# A minibinder against a Streptomyces DUF6221 protein

The target is a DUF6221 family protein from Streptomyces, possibly a single domain of it.

Target sequence: MTDPDRMVVWLREAMDAADRIARRHRHPCGEWEYDHMAGEIRDHCNAGTVAFVGKDDPAGEHMALHDPAAVLRRIAADRKILDDCERAFDWDNWGAASLVQDVIRNLAEGWGWTETRSTPDWPECMCTPFGECGRCWEKRQGAPNAHATKREPR

Starting minibinder, 89 residues: MSLEKEVKKIFKEAEKEVESNGFEVPFGMRLEVHLKAMDYVKEKFAGVKTEEDLKEPLEGLKAFIRYQFYYYPAESPEQIEKAKKILRR

Computed backbone of the complex, before any changes:
């Protein structure tokens, strides 16, 4: 995989993972509000307490702003942006390629993509109590994985 | 005929060939191959003056693009051997 291909795959996986987490907590509606006097995050539809934060704590406003419903709206918009990039490229690949690459990079970076992120061939740790697996060994030594992705910085 | 038009034709023909042989070419791969092809053109087509002088560089570009389209989707040993066989033709 090369940079654009890896970024698109990674980006779709990141959005899918965030989607799953947000949907787990969307019910009854996943629209949160911060009751600054009670120090609580509450779901609009259940009136039940989602979390205790503390009175007049800025963290409460932050958490309520980024509730499951808001996250799902952002994911949906970001998926549309990625789809729009594909349509623009398919319409005029010669004219659109550089702009599309820039948009995808910016979108991926907003989700947390960095050039130093890489995935080993084995996605799971296989260490035993007495033996270090190849994946963990390569990470400890700083060697590239089987896909030959270089880490940054060197 | 413009260089841009010829490159677009090569790109589309290679994409169709790869898909007809059972390989997927998702958007990220198509974008990556295209960006590499644009860099290839900048390097290999510098100084080309006539349409007759374009024949060899265009055949080189065609081979370059075909290689990229088979290289990226071929992951299993079976897919890799299939891709190598097709590219050797």
């Amino acid at each position: 995989m090369t940079d654009p291909d890896r970024m698109v795959v990674w980006l779709r996986e990141a959005m899918d993972a965030a989607d799953r987490i947000a949907r787990r907590h969307r019910h009854p509606c996943g629209e949160w509000e911060y009751d600054h006097m009670a120090g609580e995050i509450r779901d609009h539809c259940n009136a039940g307490t989602v979390a205790f934060v503390g009175k007049d704590d800025p963290a409460g406003e932050h958490m309520a702003l980024h509730d499951p419903a808001a996250v799902l709206r952002r994911i949906a918009a970001d998926r549309k942006i990625l789809d729009d990039c594909e349509r623009a490229f398919d319409w005029d690949n010669w004219g659109a390629a550089s702009l599309v690459q820039d948009v995808i990079r910016n979108l991926a970076e907003g989700w947390g993509w960095t050039e130093t992120r890489s995935t080993p061939d084995w996605p799971e740790c296989m260490c035993t109590p007495f033996g270090e697996c190849g994946r963990c060994w390569e990470k400890r030594q700083g060697a590239p994985n089987a896909h030959a992705t270089k880490r940054e910085p060197r | 005929m413009s260089l841009e038009k010829e490159v677009k034709k090569i790109f589309k023909e290679a994409e169709k060939e790869v898909e007809s042989n059972g390989f997927e070419v998702p958007f990220g791969m198509r974008l990556e191959v295209h960006l590499k092809a644009m860099d290839y053109v900048k390097e290999k087509f510098a100084g080309v003056k006539t349409e007759e002088d374009l024949k060899e560089p265009l055949e080189g570009l065609k081979a370059f693009i075909r290689y990229q389209f088979y290289y990226y989707p071929a992951e299993s040993p079976e897919q890799i051997e299939k891709a190598k066989k097709i590219l050797r033709r």

The site was mostly helical. Target F89, W94, A97, V100 and I104 formed a hydrophobic surface, bordered by acidic E86, D90 and D92 and by the N-terminal D3, P4 and D5. The binder met it with helices 1 and 2. Every structure and binding outcome here was computed, not measured. All substitutions were in the binder, each made on the running best, initially the starting design.

## 1. E4→Q + R30→Y

The E4→Q + R30→Y variant's predicted grip on the target was far looser than before. Binder E4 had rested on target W94, near the like-charged D92, while R30 formed salt bridges with target E86 and D90. The variant could not be placed reliably. Losing those bridges may have outweighed any relief from neutralizing E4.

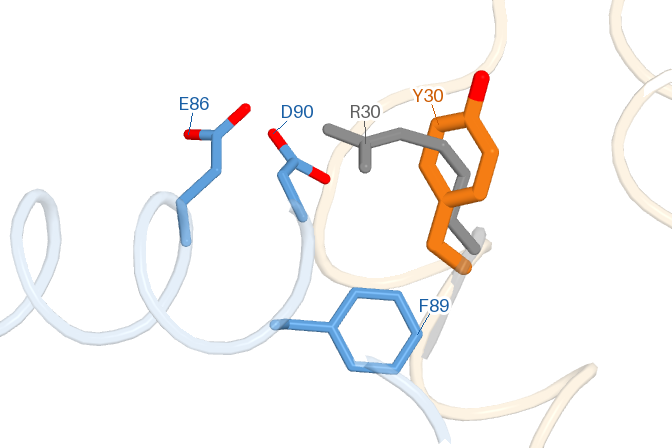
R30→Y overlaid on the earlier pose near target E86, F89 and D90, with the old side chain gray, the new one orange and target residues blue. These views use one predicted model apiece and draw its polar contacts as dashes; the discussion ignores those that don't recur across predictions.

## 2. G28→R + M29→F

For G28→R + M29→F, expected binding was much weaker than the running best's. Binder G28 had grazed target P4, D5 and V8, and M29 had lain against D5. No dependable pose emerged. Arginine may have been too bulky for the glycine's place, though its effect was not isolated.

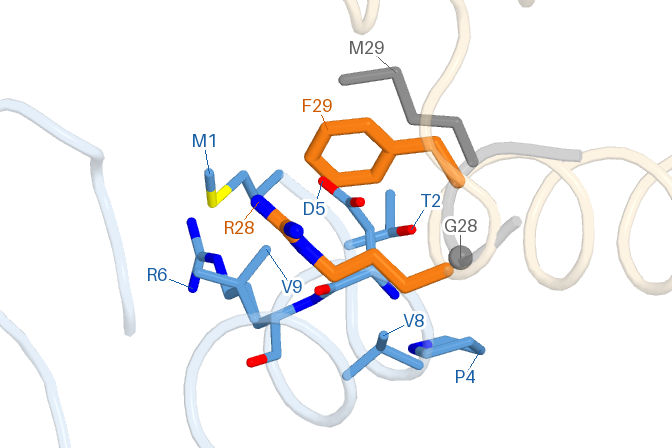
G28→R + M29→F overlaid on the earlier pose near target P4, D5 and V8.

## 3. L31→Y + K36→Y

According to the prediction, L31→Y + K36→Y bound far worse than the running best. Binder L31 had nestled among target P4, F89, A97 and V100, whereas K36 had no consistent partner. The variant's placement was uncertain. A larger, hydroxyl-bearing ring plausibly fitted poorly in the leucine's nonpolar niche.

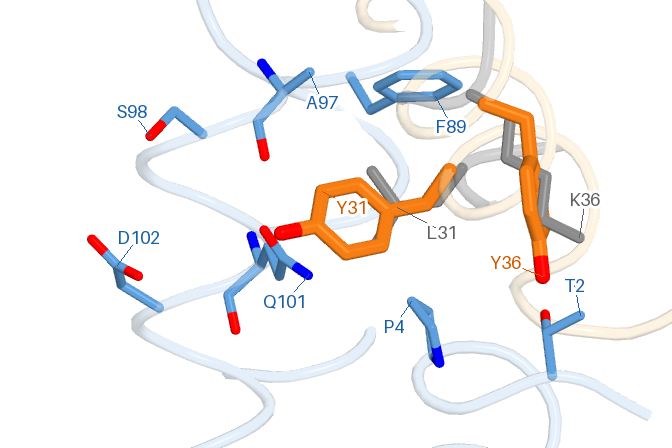
L31→Y + K36→Y overlaid on the earlier pose near target P4, F89, A97 and Q101.

## 4. E4→R + G28→A

In the model, E4→R + G28→A bound less strongly than the running best. Arginine might have complemented target D92, but no trustworthy complex formed. It may have disturbed binder position 4's packing on target W94, or even a methyl group at 28 may have crowded the target's N-terminal helix.

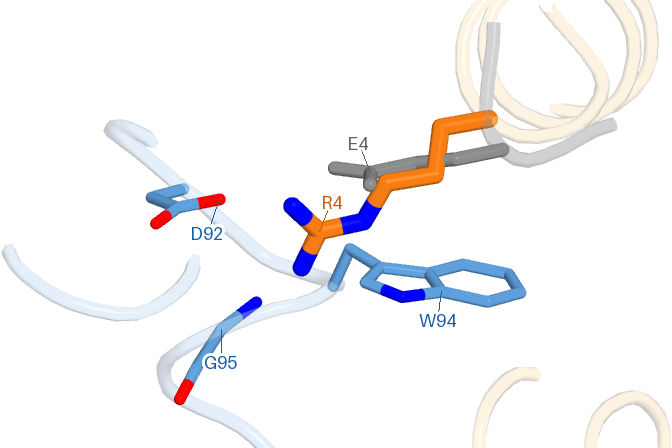
E4→R overlaid on the earlier pose near target D92 and W94.

## 5. H34→E + Y72→G

With H34→E + Y72→G, predicted binding was sharply diminished. Binder H34 had touched target F89, N93 and W94 and hydrogen-bonded to the N93 backbone; Y72 had no lasting contact. The pose was unresolved. A carboxylate probably suited this aromatic patch badly, and glycine may also have destabilized binder helix 3.

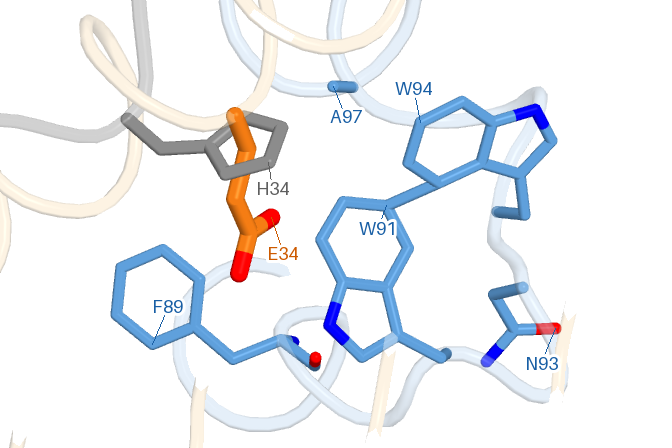
H34→E beside target F89, N93, W94 and A97.

## 6. E15→V + E32→K

Relative to the running best, E15→V + E32→K was predicted to favor complex formation. Binder E32 had contacted only target P4; lysine lay along D3, P4 and D5 and formed a salt bridge with D3. Position 15 stayed off the interface, while binder F11 gained contact with target F89. The charge reversal beside an acidic patch was the likelier contributor. This candidate became the running best.

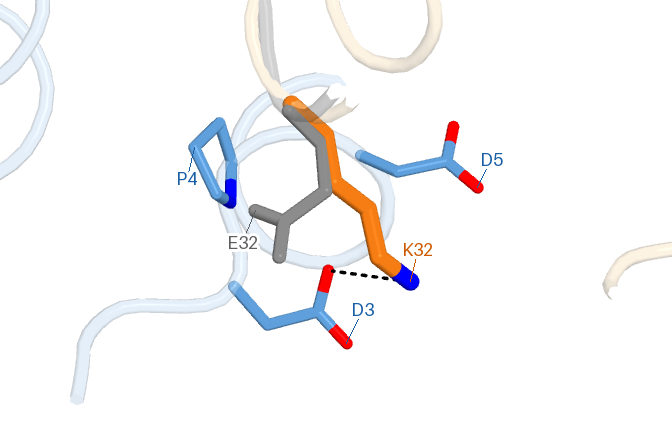
E32→K beside target D3, P4 and D5, with the old binder overlaid on the new pose.

## 7. R30→L + L35→Y

The modelled grip of R30→L + L35→Y was far looser than the running best's, and no credible pose was found. Leucine could not keep binder R30's salt bridges to target E86 and D90, and tyrosine added bulk where L35 had met target A97 and Q101. As in candidate 1, losing the arginine was a plausible cause.

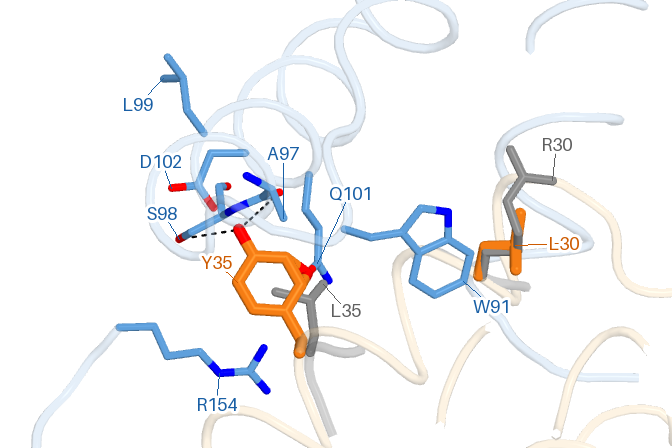
R30→L + L35→Y, with target A97, S98 and Q101 among the residues drawn.

## 8. M38→H + E43→L

For M38→H + E43→L, expected binding was weaker than the running best's. Histidine settled against target W94, which binder M38 had only brushed. Binder E43, though near the like-charged target E132, had hydrogen-bonded to W137 and Q141 and formed a salt bridge with R140; leucine merely touched W137. Binder K36 also lost contact with target E138. These losses apparently outweighed new hydrogen bonds to the target backbone at N93 and F130.

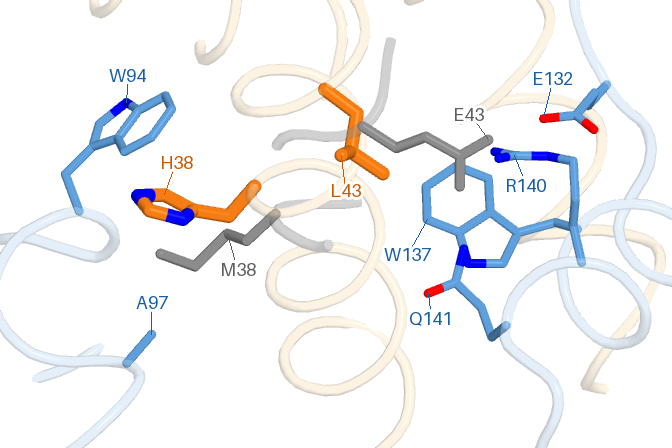
M38→H + E43→L near target W94, W137, R140 and Q141.

## 9. H34→F + K44→F

According to the prediction, H34→F + K44→F bound far better than the running best. Binder H34 had been touching target F89 and N93; phenylalanine reached W94 and A97 as well. Binder position 44 exchanged a salt bridge with target E132, near the like-charged R140, for packing against R135 and H147.

The pose shifted, bringing binder L3 and M38 onto target W94, while binder K36 and D39 left target E138 and W137. Fuller coverage of the hydrophobic surface may explain the gain, although neither substitution was tested alone. Both were carried forward.

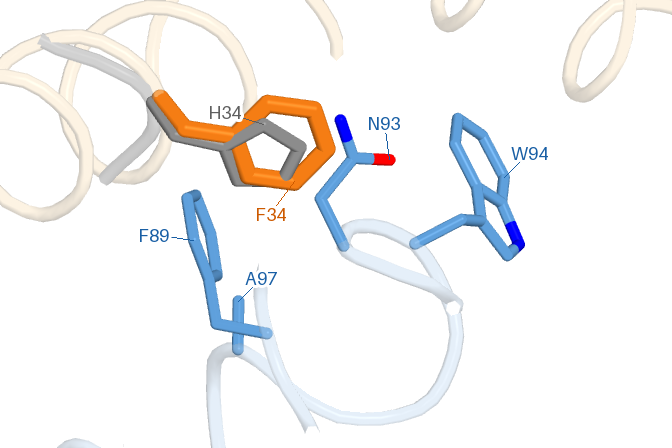
H34→F beside target F89, N93, W94 and A97, with the old binder overlaid on the new pose.

## 10. F27→A + E43→T

Modelled with F27→A + E43→T, the binder held the target much less strongly than the running best and had no reliable placement. Binder F27 had sat among target V8, C85, E86, F89, V100 and I104, a pocket alanine could hardly fill. That seemed the likelier cause, since E43 by then only lay near the like-charged target E124.

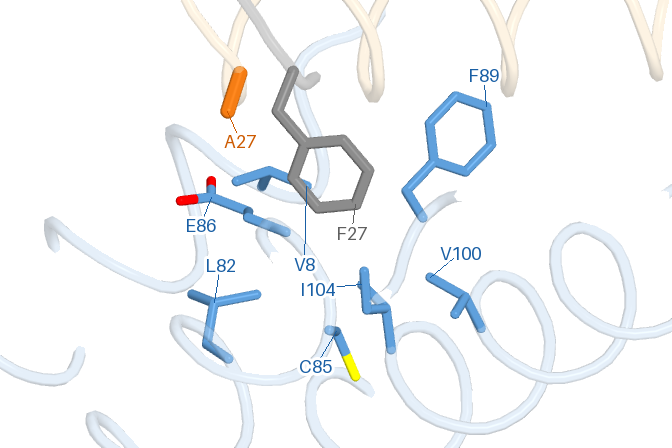
F27→A among target V8, C85, F89, V100 and I104.

## 11. E4→R + K32→V

With E4→R + K32→V, computed binding was greatly diminished. Binder R4 lay against target D92 and W94 without forming a salt bridge. V32 kept contact with target P4 and D5 but lost the bridge to D3. In the shifted pose, binder K8 left target W94 and paired with D90, R30 lost its own bridge to D90, and F11 left target F89. Both the missing lysine and the rearrangement may have contributed.

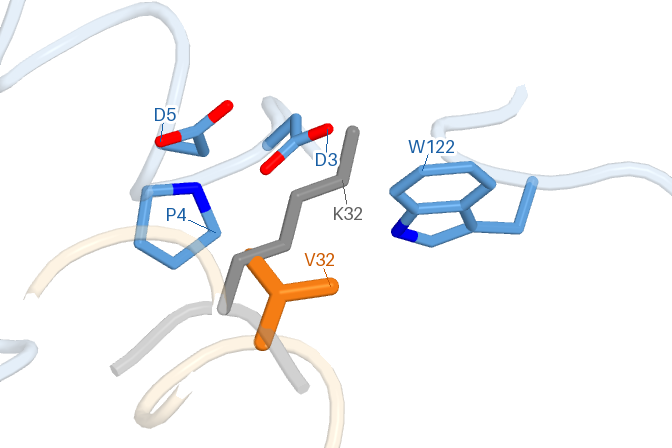
K32→V beside target D3, P4 and D5.

## 12. K32→E + F34→H

Relative to the running best, K32→E + F34→H was predicted to strongly disfavor complex formation. No convincing pose was obtained. These reversions returned a negative charge beside target D3 and a more polar ring beside F89 and W94. The result supported the value of binder K32 and F34 together, without separating them.

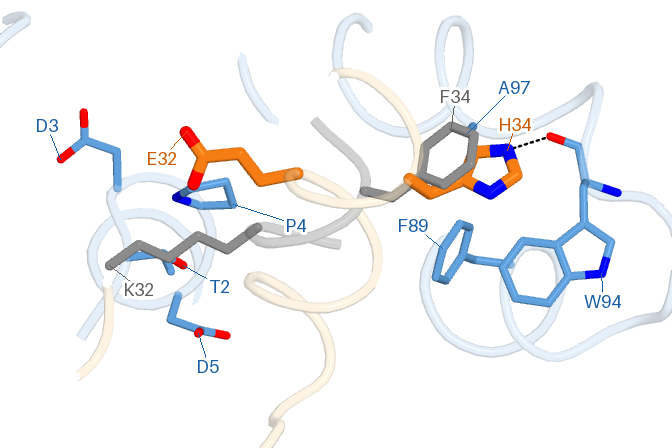
K32→E + F34→H near target D3, D5, F89 and W94.

## 13. M29→F + D39→K

The M29→F + D39→K variant's predicted grip was tighter than before, and it became the running best. Binder F29 packed against target D5, where M29 had made a backbone hydrogen bond. D39 had had no stable partner, and lysine only skimmed target E124 and M126. As the pose shifted, binder R30 gained packing on target E86 and F89, and K36 on E124.

Replacing an acid near target E124 may have helped. Phenylalanine was tolerated at 29 here, which pointed toward G28→R as the problem in candidate 2.

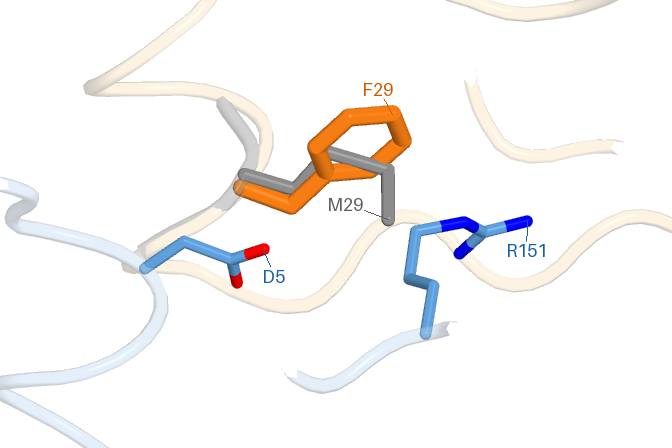
M29→F near target D5 and R151, with the old binder overlaid on the new pose.

## 14. E4→D + P73→G

For E4→D + P73→G, expected binding was weaker than the running best's. Binder D4 still touched target W94 and was no longer close to D92, while G73 lost the proline's faint contact with target K139. The pose moved: binder L3 left target W94, and R30 lost its packing on E86 and F89. New contacts from binder G28 to target D5, and from K36 to W137 and E138, apparently did not compensate.

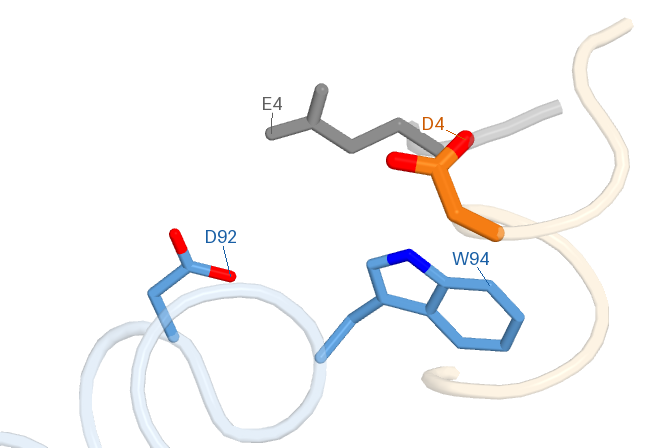
E4→D beside target D92 and W94.

## 15. M38→F + I80→V

According to the prediction, M38→F + I80→V bound worse than the running best. Binder position 38 still rested on target W94, but the shorter V80 no longer reached target K139. The pose shifted, breaking binder L3's contact with target W94, R30's packing on E86 and K36's on E124. The contacts did not reveal which substitution caused the movement.

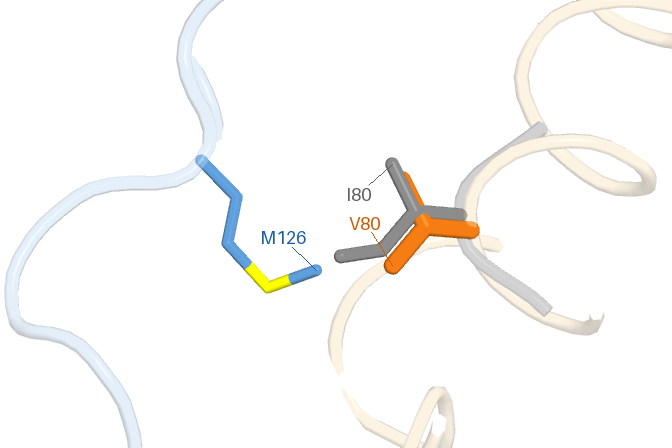
I80→V with the old binder overlaid on the new pose and target M126 drawn.

## The final design

Candidate 13 was the best overall, carrying E15→V + M29→F + E32→K + H34→F + D39→K + K44→F. It had a confidently modelled interface and was predicted to bind far better than the starting design.

Final sequence: MSLEKEVKKIFKEAVKEVESNGFEVPFGFRLKVFLKAMKYVKEFFAGVKTEEDLKEPLEGLKAFIRYQFYYYPAESPEQIEKAKKILRR

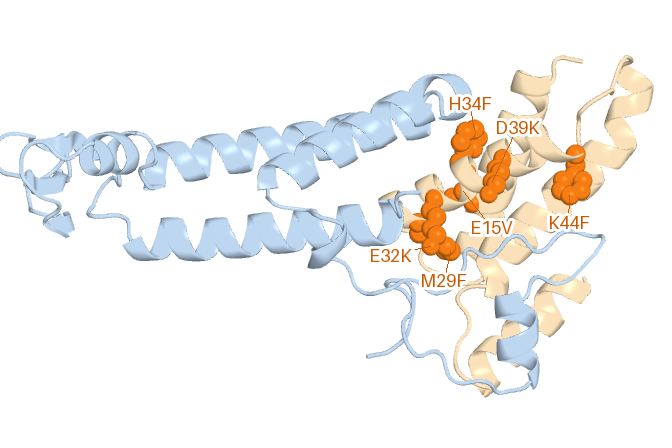
The whole final complex, with the target pale blue, the binder pale orange and side chains differing from the start as orange spheres.

## What the predictions favor

The predictions favored a hydrophobic center on binder helix 2: a large aromatic at 27 in the pocket by target C85, V100 and I104, leucine at 31 against F89 and V100, and phenylalanine at 34 between F89 and W94. Binder L3, V7 and M38 added cover on target W94, and helices 3 and 4 extended the interface to the target's C125–P129 loop and K139.

At the acidic rim, they favored positive side chains: binder R30 for target E86 and D90, K32 for D3, and K8 for D92. Charge matching was not a sufficient guide, however, since every candidate replacing binder E4 fared worse despite its proximity to target D92.

Substitutions came in pairs, so these assignments are inferences. On that basis, the predictions argued against shrinking binder F27, enlarging G28 or L31, removing the positive charge at 30 or 32, and placing a polar or acidic side chain at 34.